# Substitutions in a minibinder against a bacterial DUF3168 domain-containing protein

Target sequence: MMAALEAARDALALCPTLVAAAAATPPRGSCHIGLEANISPASYPLVRLVPSRITPGKPYSGRTAETMIYFGMPTTLSQGLENVYSDLLELEGEILAVLKTLQGRYVETITDEDRLDAYKLMVIRCDLRV

Starting binder, 93 residues: SEAELERQLERVPGTRDLVLFIVPILAAGPFSGPIAAEARQAMRDFGADLRRIYRAAQRRGGRRAPLTRRQRARVRRLALRLLRRIARALRRQ

Computed backbone of the complex, before any changes:
């Protein structure tokens, strides 16, 4: 199970948005398993892979992990709010493409309204094979 | 097969889509044991090369500079090299 999550994390880290941010000076962005309470501004653009429920596998179907993929963009980059949402939706599209390639099942995308002042978060609910 | 995957890569329309297509497959593929470790290492090497290309673009045109046509062609060549590396590893098992 952890190996499958690590593979998904590594694949998500290659989203073009994250690659471009990691190439910057200074490097920015992050892609990790788990969601920490305090997230520094340098961690944005952000992706966090959080397993929320692990269903025991049947002998011939394998295990499924219900997973939350948090993703976010900073709001302080001299751009209007529409541009932040445009950037978020672009990153969502990249994550959905990775999910499709990993044969994950997309469920829905939800806005996380609790972090509005310095950055904007969204959450993808999905199922991953583990 | 290697030839089948190569044909599928040629059908991918853009560099962004190419990256999003090939690397997660290799990271999450049906590989196990030593070949899985090889695939993950190949993916990390690809990521490092990809970051170098993006960094070069950013040095010339700033944080949001798009890749040039030449840089996009280089990304495609790196993806094919990655595919061939994995195919060779599979033949050795």
């Amino acid at each position: 199970m952890m190996a499958a999550l690590e593979a998904a994390r590594d694949a998500l880290a290659l989203c073009p948005t994250l690659v471009a941010a990691a190439a910057a000076t200074p490097p920015r962005g992050s892609c990790h398993i788990g969601l920490e309470a305090n997230i520094s501004p340098a961690s944005y653009p952000l992706v966090r892979l959080v397993p929320s429920r692990i269903t025991p596998g049947k002998p011939y179907s394998g295990r499924t992990a219900e997973t939350m993929i948090y993703f976010g963009m900073p709001t302080t980059l001299s751009q209007g709010l529409e541009n932040v949402y445009s950037d978020l939706l672009e990153l969502e599209g990249e994550i959905l493409a990775v999910l499709k390639t990993l044969q994950g099942r997309y469920v829905e995308t939800i806005t996380d309204e609790d972090r509005l002042d310095a950055y904007k978060l969204m959450v993808i609910r999905c199922d991953l094979r583990v | 097969s290697e030839a089948e995957l190569e044909r599928q890569l040629e059908r991918v329309p853009g560099t962004r889509d190419l990256v999003l297509f090939i690397v997660p497959i290799l990271a999450a593929g049906p590989f196990s044991g030593p070949i899985a470790a090889e695939a993950r290492q190949a993916m990390r090497d690809f990521g490092a090369d990809l970051r170098r290309i993006y960094r070069a673009a950013q040095r010339r045109g700033g944080r949001r500079a798009p890749l040039t046509r030449r840089q996009r062609a280089r990304v495609r060549r790196l993806a094919l090299r990655l595919l061939r590396r994995i195919a060779r590893a599979l033949r050795r098992q």

The site on this DUF3168 domain-containing protein is mostly helical. One stretch, from about Glu6 to Ala24, is rich in alanine and includes Asp10, Leu14 and Pro16. Another runs from Glu90 and Glu94 through Ala97 to Thr101 and Leu102. The binder meets them with its second and third helices.

All structures and outcomes here are computed, not measured, with each effect resting on how a model rates the predicted interface. Every trial alters the reference, meaning the best binder so far.

## Trial 1: L20R

Binder Leu20, in helix 2, rests against target Pro16, Glu94 and Ala97. With arginine there, the design is a far poorer predicted binder, and the model cannot place it reliably on the target. Despite the nearby glutamate, this spot probably suits a nonpolar side chain better than a long, charged one.

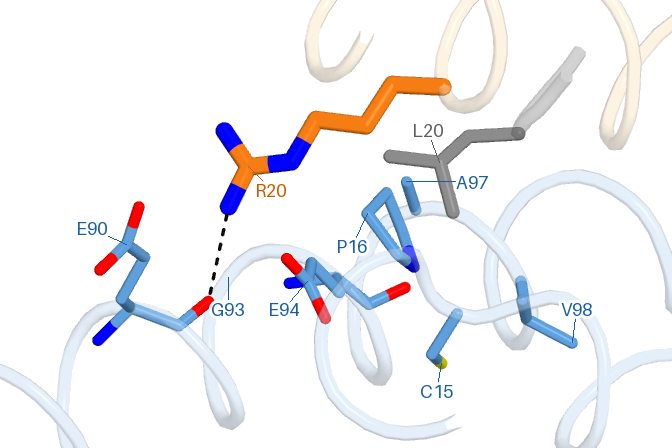
L20R near target Pro16, Glu94 and Ala97, with the old side chain gray, the new one orange and target residues blue. Throughout, dashed lines are the polar contacts of just the one model drawn; only those that persist from model to model count as bonds in the text.

## Trial 2: V12I, A28E and P30L

Binder Val12 lies in a loop, and Ala28 and Pro30 in helix 2; none makes lasting contact with the target. Together the substitutions are predicted to be beneficial, and this design becomes the reference.

Leu30 now packs against target Ala7, Glu28 grazes target Thr101, and Ile12 stays clear. Binder Val19 gains target Pro16, while binder Arg16 and Arg40 form salt bridges to target Glu90 and Glu6, respectively. Trading proline for leucine could steady the helix and add nonpolar contact, but the substitutions cannot be credited separately.

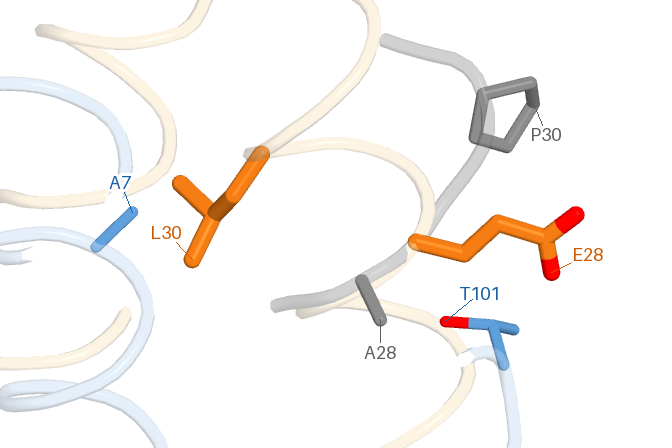
A28E and P30L beside target Thr101 and Ala7, with the old binder laid onto the new pose.

## Trial 3: A79G

Binder Ala79 sits in helix 4, off the interface. The glycine variant is more likely to bind, by the model, and is carried forward. Gly79 makes no contact either, and the salt bridge from binder Arg40 to target Glu6 disappears, so the contacts do not explain the gain.

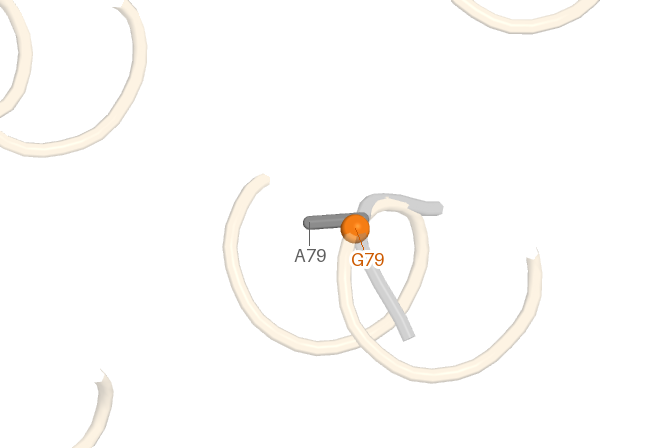
A79G, with no target residue close enough to be drawn.

## Trial 4: A27V, E28D and F31L

In binder helix 2, Ala27 brushes target Ala11 and Leu102, Glu28 brushes target Thr101 and Gln103, and Phe31 lies against target Ala4, Ala7 and Leu102. The combination is predicted to be strongly deleterious and is dropped.

Val27 packs against target Leu102, but Asp28 loses touch and Leu31 only skims target Ala7. Binder Arg16 also loses its salt bridge to target Glu90. Removing the broad aromatic ring may outweigh new packing by binder Met43 and Phe46, though no substitution is isolated.

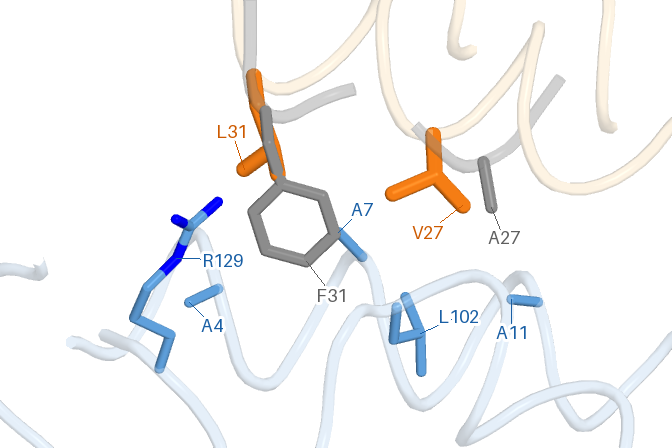
F31L and A27V among target Ala4, Ala7, Ala11, Leu102 and Arg129.

## Trial 5: L30K, Q58N and R63Y

Binder Leu30 contacts target Ala7. Binder Gln58, in helix 3, hydrogen-bonds to the backbone of target Ala20 and leans on Ala23, while binder Arg63, in a loop, has no stable partner. The result is much less likely to bind, by the model, and the reference stands.

No trustworthy complex emerges. Lysine puts charge at a nonpolar contact and asparagine shortens the amide's reach; either could matter, as could the tyrosine.

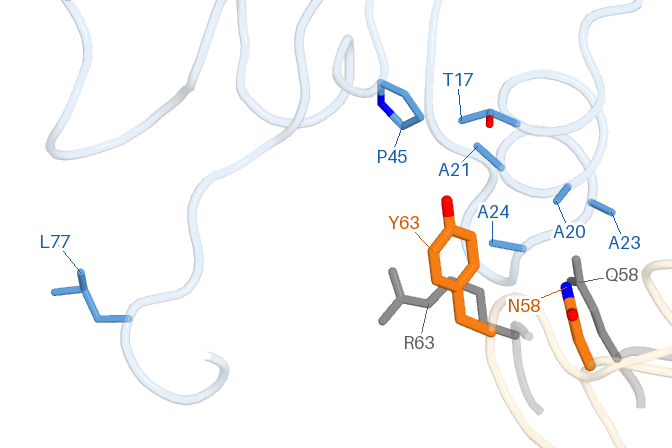
Q58N and R63Y near target Thr17, Ala20, Ala23, Ala24 and Leu77.

## Trial 6: L90K

Binder Leu90, near the end of helix 4, does not engage the target. Lysine here gives a better predicted binder, which takes over as the reference. Lys90 does not engage it either. Extra positive charge might complement the acidic site from a distance, but the contacts offer no explanation.

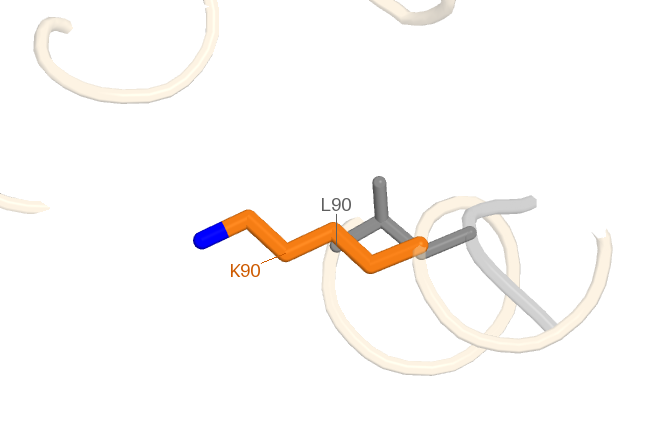
L90K, with no target residue near enough to appear.

## Trial 7: R16E

Binder Arg16, in helix 2, packs against target Pro16, Glu90 and Glu94, forms salt bridges with both glutamates, and hydrogen-bonds to the Glu90 backbone. Reversing its charge is predicted to be highly deleterious, so arginine stays.

Glu16 still touches target Pro16, but the polar bonds are gone and its carboxylate sits close to both glutamates. Attraction has probably turned into repulsion.

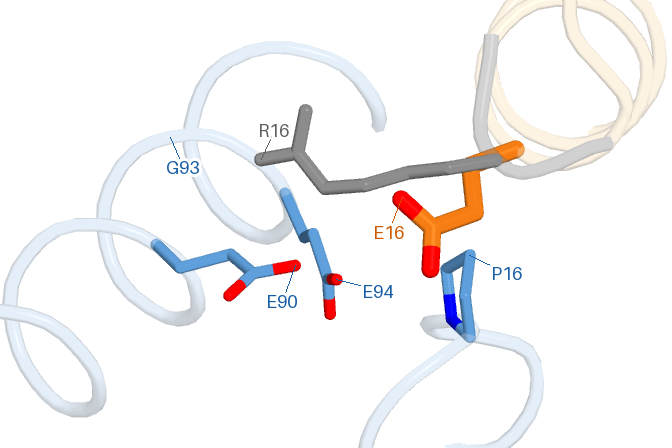
R16E beside target Pro16, Glu90, Gly93 and Glu94.

## Trial 8: L20V

Binder Leu20 spans target Pro16, Glu94 and Ala97. Valine makes the design a much poorer predicted binder and is not kept.

Val20 holds only target Ala97, although binder Met43 and Phe46 pick up target Asp10 and Leu14, respectively. Being nonpolar seems insufficient: the shorter side chain cannot cover the same surface.

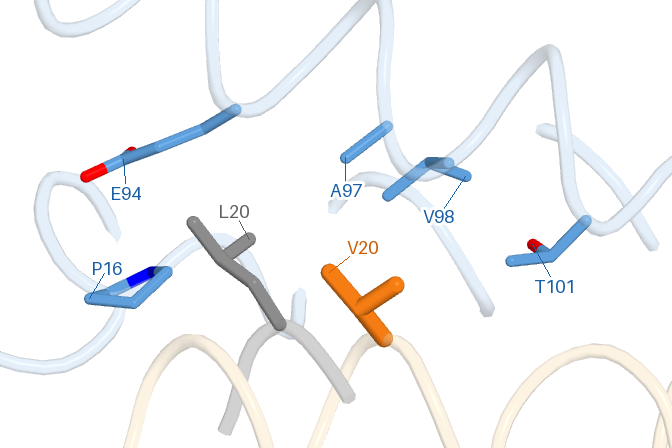
L20V facing target Pro16, Glu94, Ala97, Val98 and Thr101.

## Trial 9: R72L

Binder Arg72, in helix 4, has no persistent target contact. The substitution is predicted to be about neutral, leaving the reference unchanged. Leu72 is equally uninvolved, which may be why losing this charge matters little.

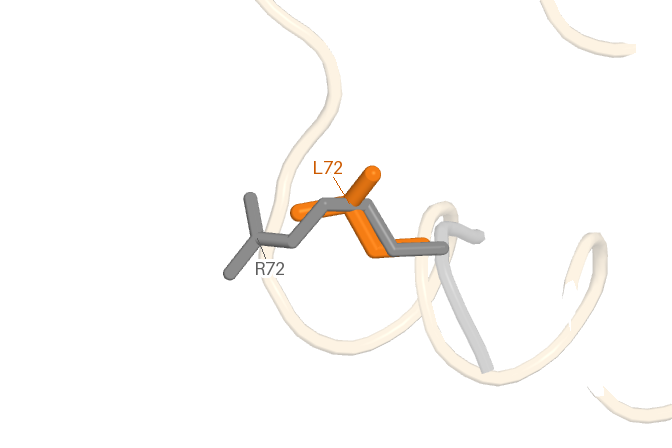
R72L, with no target residue within drawing range.

## Trial 10: L20A

Alanine replaces binder Leu20 at its contact with target Pro16, Glu94 and Ala97. By the model, this variant is far less likely to bind, and leucine is retained.

Binder Ala20 scarcely reaches target Ala97, and binder Arg16 loses its hydrogen bond to the target Glu90 backbone. A methyl group presumably leaves the space underfilled, which may also loosen the nearby arginine.

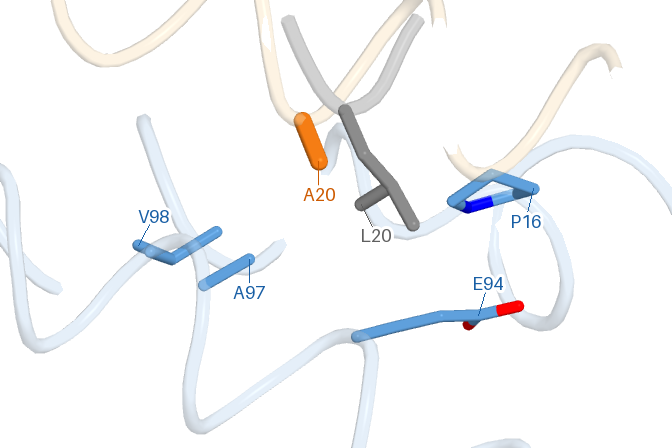
L20A opposite target Pro16, Glu94, Ala97 and Val98.

## Trial 11: L20P

Proline takes the place of binder Leu20, within helix 2 and against target Pro16, Glu94 and Ala97. The predicted effect is severely deleterious, and the variant is set aside.

Pro20 keeps only target Ala97. Binder Val19 and Val23 lose target Pro16 and Leu14, respectively, and binder Gln58 loses a backbone hydrogen bond to target Ala24. Proline shares the short reach of valine and alanine, and may distort the helix too.

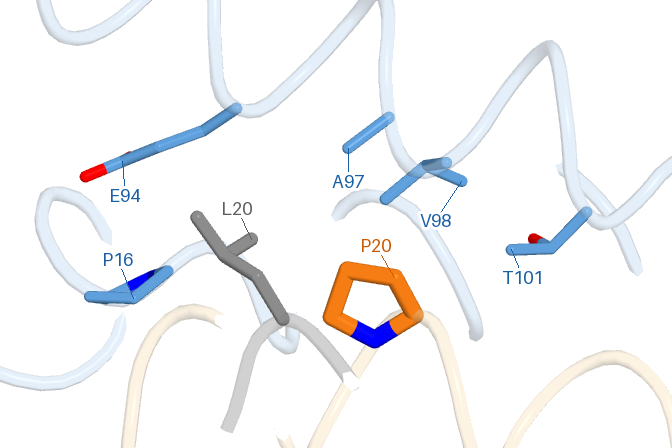
L20P near target Pro16, Glu94, Ala97, Val98 and Thr101.

## Trial 12: R40N, Q58F and R63W

Binder Arg40, in helix 3, forms a salt bridge with target Asp10. Binder Gln58 bonds to the backbones of target Ala20 and Ala24 and leans on Ala23, and binder Arg63 lightly touches target Arg28 and Leu77. This design is a far poorer predicted binder and goes no further.

Asn40 only grazes target Asp10, Phe58 lies on target Ala24 and Thr25, and Trp63 spreads over target Thr17, Ala20, Ala21, Pro45 and Met73. The added packing apparently cannot replace the lost polar bonds, though individual effects are unresolved.

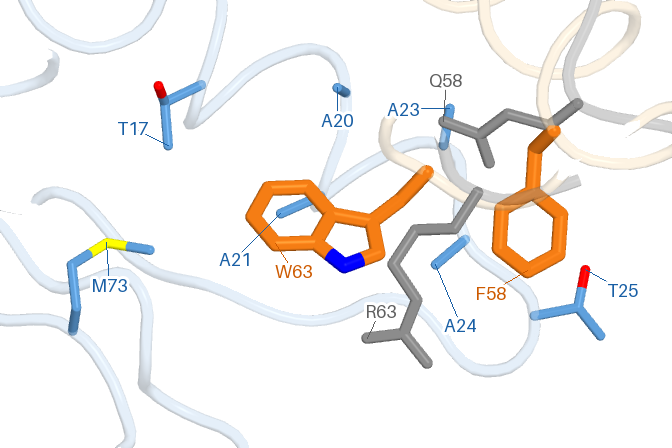
R63W and Q58F around target Thr17, Ala20, Ala21, Ala24, Thr25 and Met73.

## Trial 13: V19T, L30F and R63W

Binder Val19 and Leu30, in helix 2, contact target Pro16 and Ala7, respectively, and binder Arg63 skims target Arg28 and Leu77. The model makes this combination much less likely to bind, so the reference holds.

Thr19 only brushes target Leu14 and Pro16, and Phe30 loses contact. Trp63 again packs broadly and hydrogen-bonds to the target Leu77 backbone, while binder Arg64 gains a salt bridge to target Glu90. Weaker helix 2 packing may be responsible, or the tryptophan may shift the binder unfavorably.

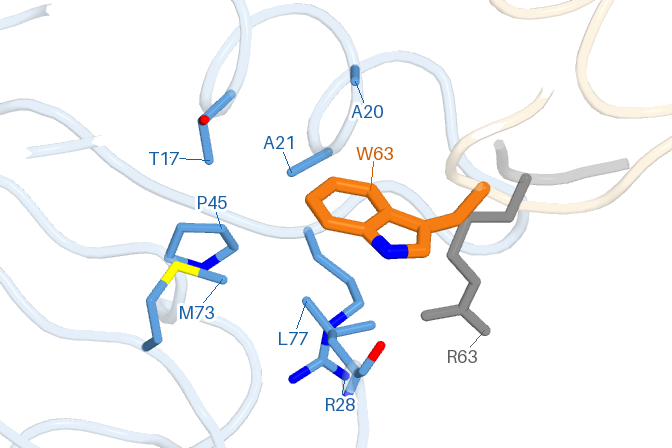
R63W among target Thr17, Ala20, Ala21, Met73 and Leu77.

## Trial 14: R16N, L30V and Q58Y

Binder Arg16 pairs with target Glu90 and Glu94, binder Leu30 meets target Ala7, and binder Gln58 bonds to the backbones of target Ala20 and Ala24. Replacing them together is predicted to be very deleterious, and none of the substitutions is kept.

The model finds no dependable binding arrangement. Asparagine cannot form arginine's salt bridges, a plausible cause given R16E, but the shorter valine and bulkier tyrosine may contribute.

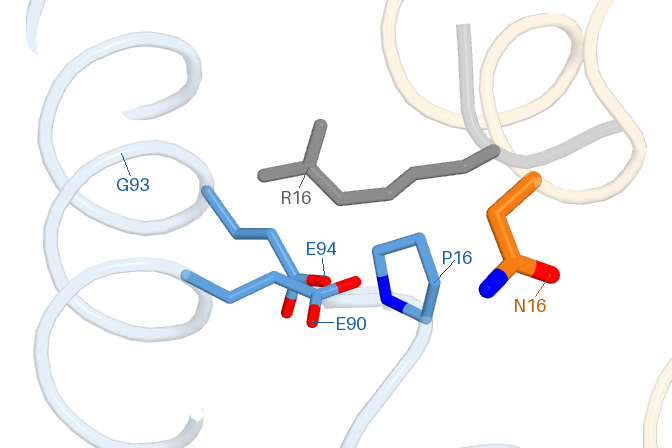
R16N next to target Pro16, Glu90, Gly93 and Glu94.

## Trial 15: M43K

Binder Met43, in helix 3, nestles against target Ala11 and Leu14. Lysine yields a far poorer predicted binder, so methionine remains.

Lys43 leaves both partners and merely grazes target Asp10, without a salt bridge. Nearby packing rearranges: binder Val23 loses target Leu14, while binder Leu26 and Phe46 gain it. The patch probably needs an uncharged, hydrophobic side chain.

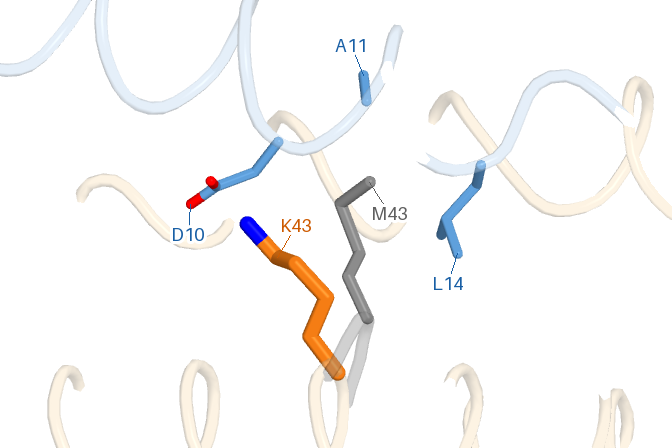
M43K by target Asp10, Ala11 and Leu14.

## Trial 16: Q58W

Binder Gln58 rests on target Ala23 and hydrogen-bonds to the backbones of target Ala20 and Ala24. With tryptophan, binding is much less likely by the model, and the substitution is discarded.

Trp58 packs against target Ala24 but makes neither bond, and binder Arg55 loses its own to the target Ala23 backbone. Glutamine's slim amide seems well matched to these backbone groups. That also fits the asparagine, phenylalanine and tyrosine variants, although those carry other substitutions.

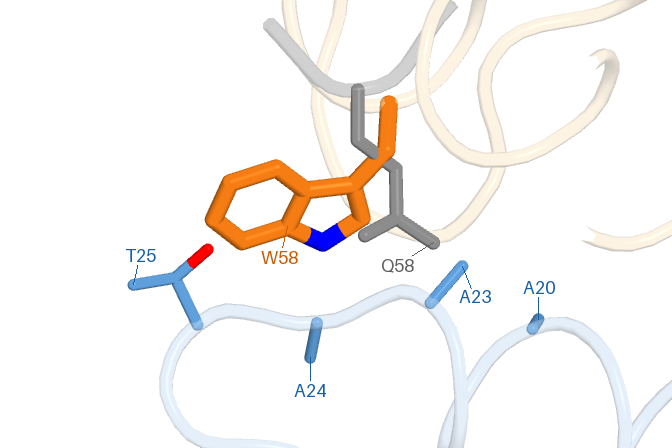
Q58W alongside target Ala20, Ala23, Ala24 and Thr25.

## Trial 17: P24K

Binder Pro24, in helix 2, sits against target Thr101. Lysine is predicted to be beneficial and enters the reference.

Lys24 keeps the Thr101 contact. Binder Arg40 and Arg44 gain salt bridges to target Glu6 and Asp10, respectively. Binder Phe31 trades target Ala7 for Gln103, and binder Arg16 stops packing against target Glu90. Since the lysine forms no salt bridge itself, removing proline may help by letting the helix settle differently.

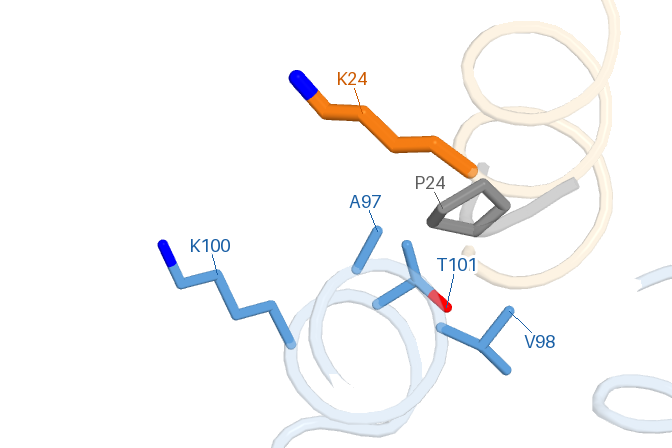
P24K near target Ala97, Val98, Lys100 and Thr101.

## The resulting design

The overall best design carries V12I, P24K, A28E, P30L, A79G and L90K. It is a far better predicted binder than the start, and its interface is modelled with confidence.

Final sequence: SEAELERQLERIPGTRDLVLFIVKILAEGLFSGPIAAEARQAMRDFGADLRRIYRAAQRRGGRRAPLTRRQRARVRRLGLRLLRRIARAKRRQ

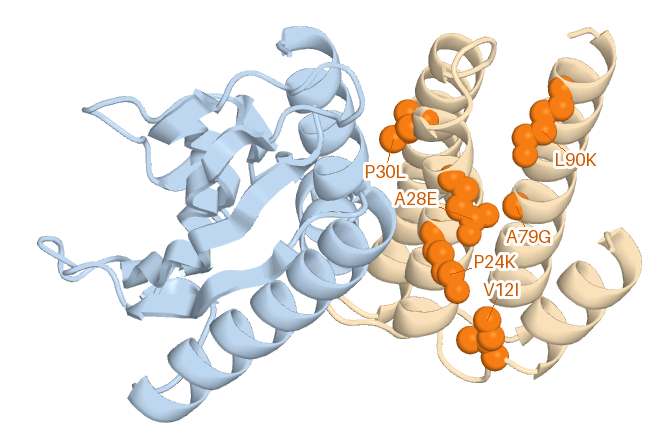
The whole final complex, with the target pale blue, the binder pale orange and side chains that differ from the start as orange spheres.

## What this target wants from a binder

The predictions favor hydrophobic side chains that fit closely, and polar ones with specific partners. Single substitutions give the clearest support to binder Leu20, spanning target Pro16, Glu94 and Ala97; binder Met43, on target Ala11 and Leu14; binder Arg16, facing the Glu90 and Glu94 patch; and binder Gln58, bonding to the backbones of target Ala20 and Ala24.

Lysine is favored over proline at binder position 24. Binder Val19, Leu30 and Phe31 add packing, and binder Arg40 pairs with target Glu6 and Asp10, but these positions are tested only in combinations. The predicted gains from binder Gly79 and Lys90 have no contact explanation.

The predictions argue against shorter side chains or arginine at binder position 20, lysine at 43, negative charge at 16 and a bulky aromatic at 58. They also caution against judging by added contact alone: tryptophan at binder position 63 covers more target surface, yet both designs carrying it are much poorer predicted binders.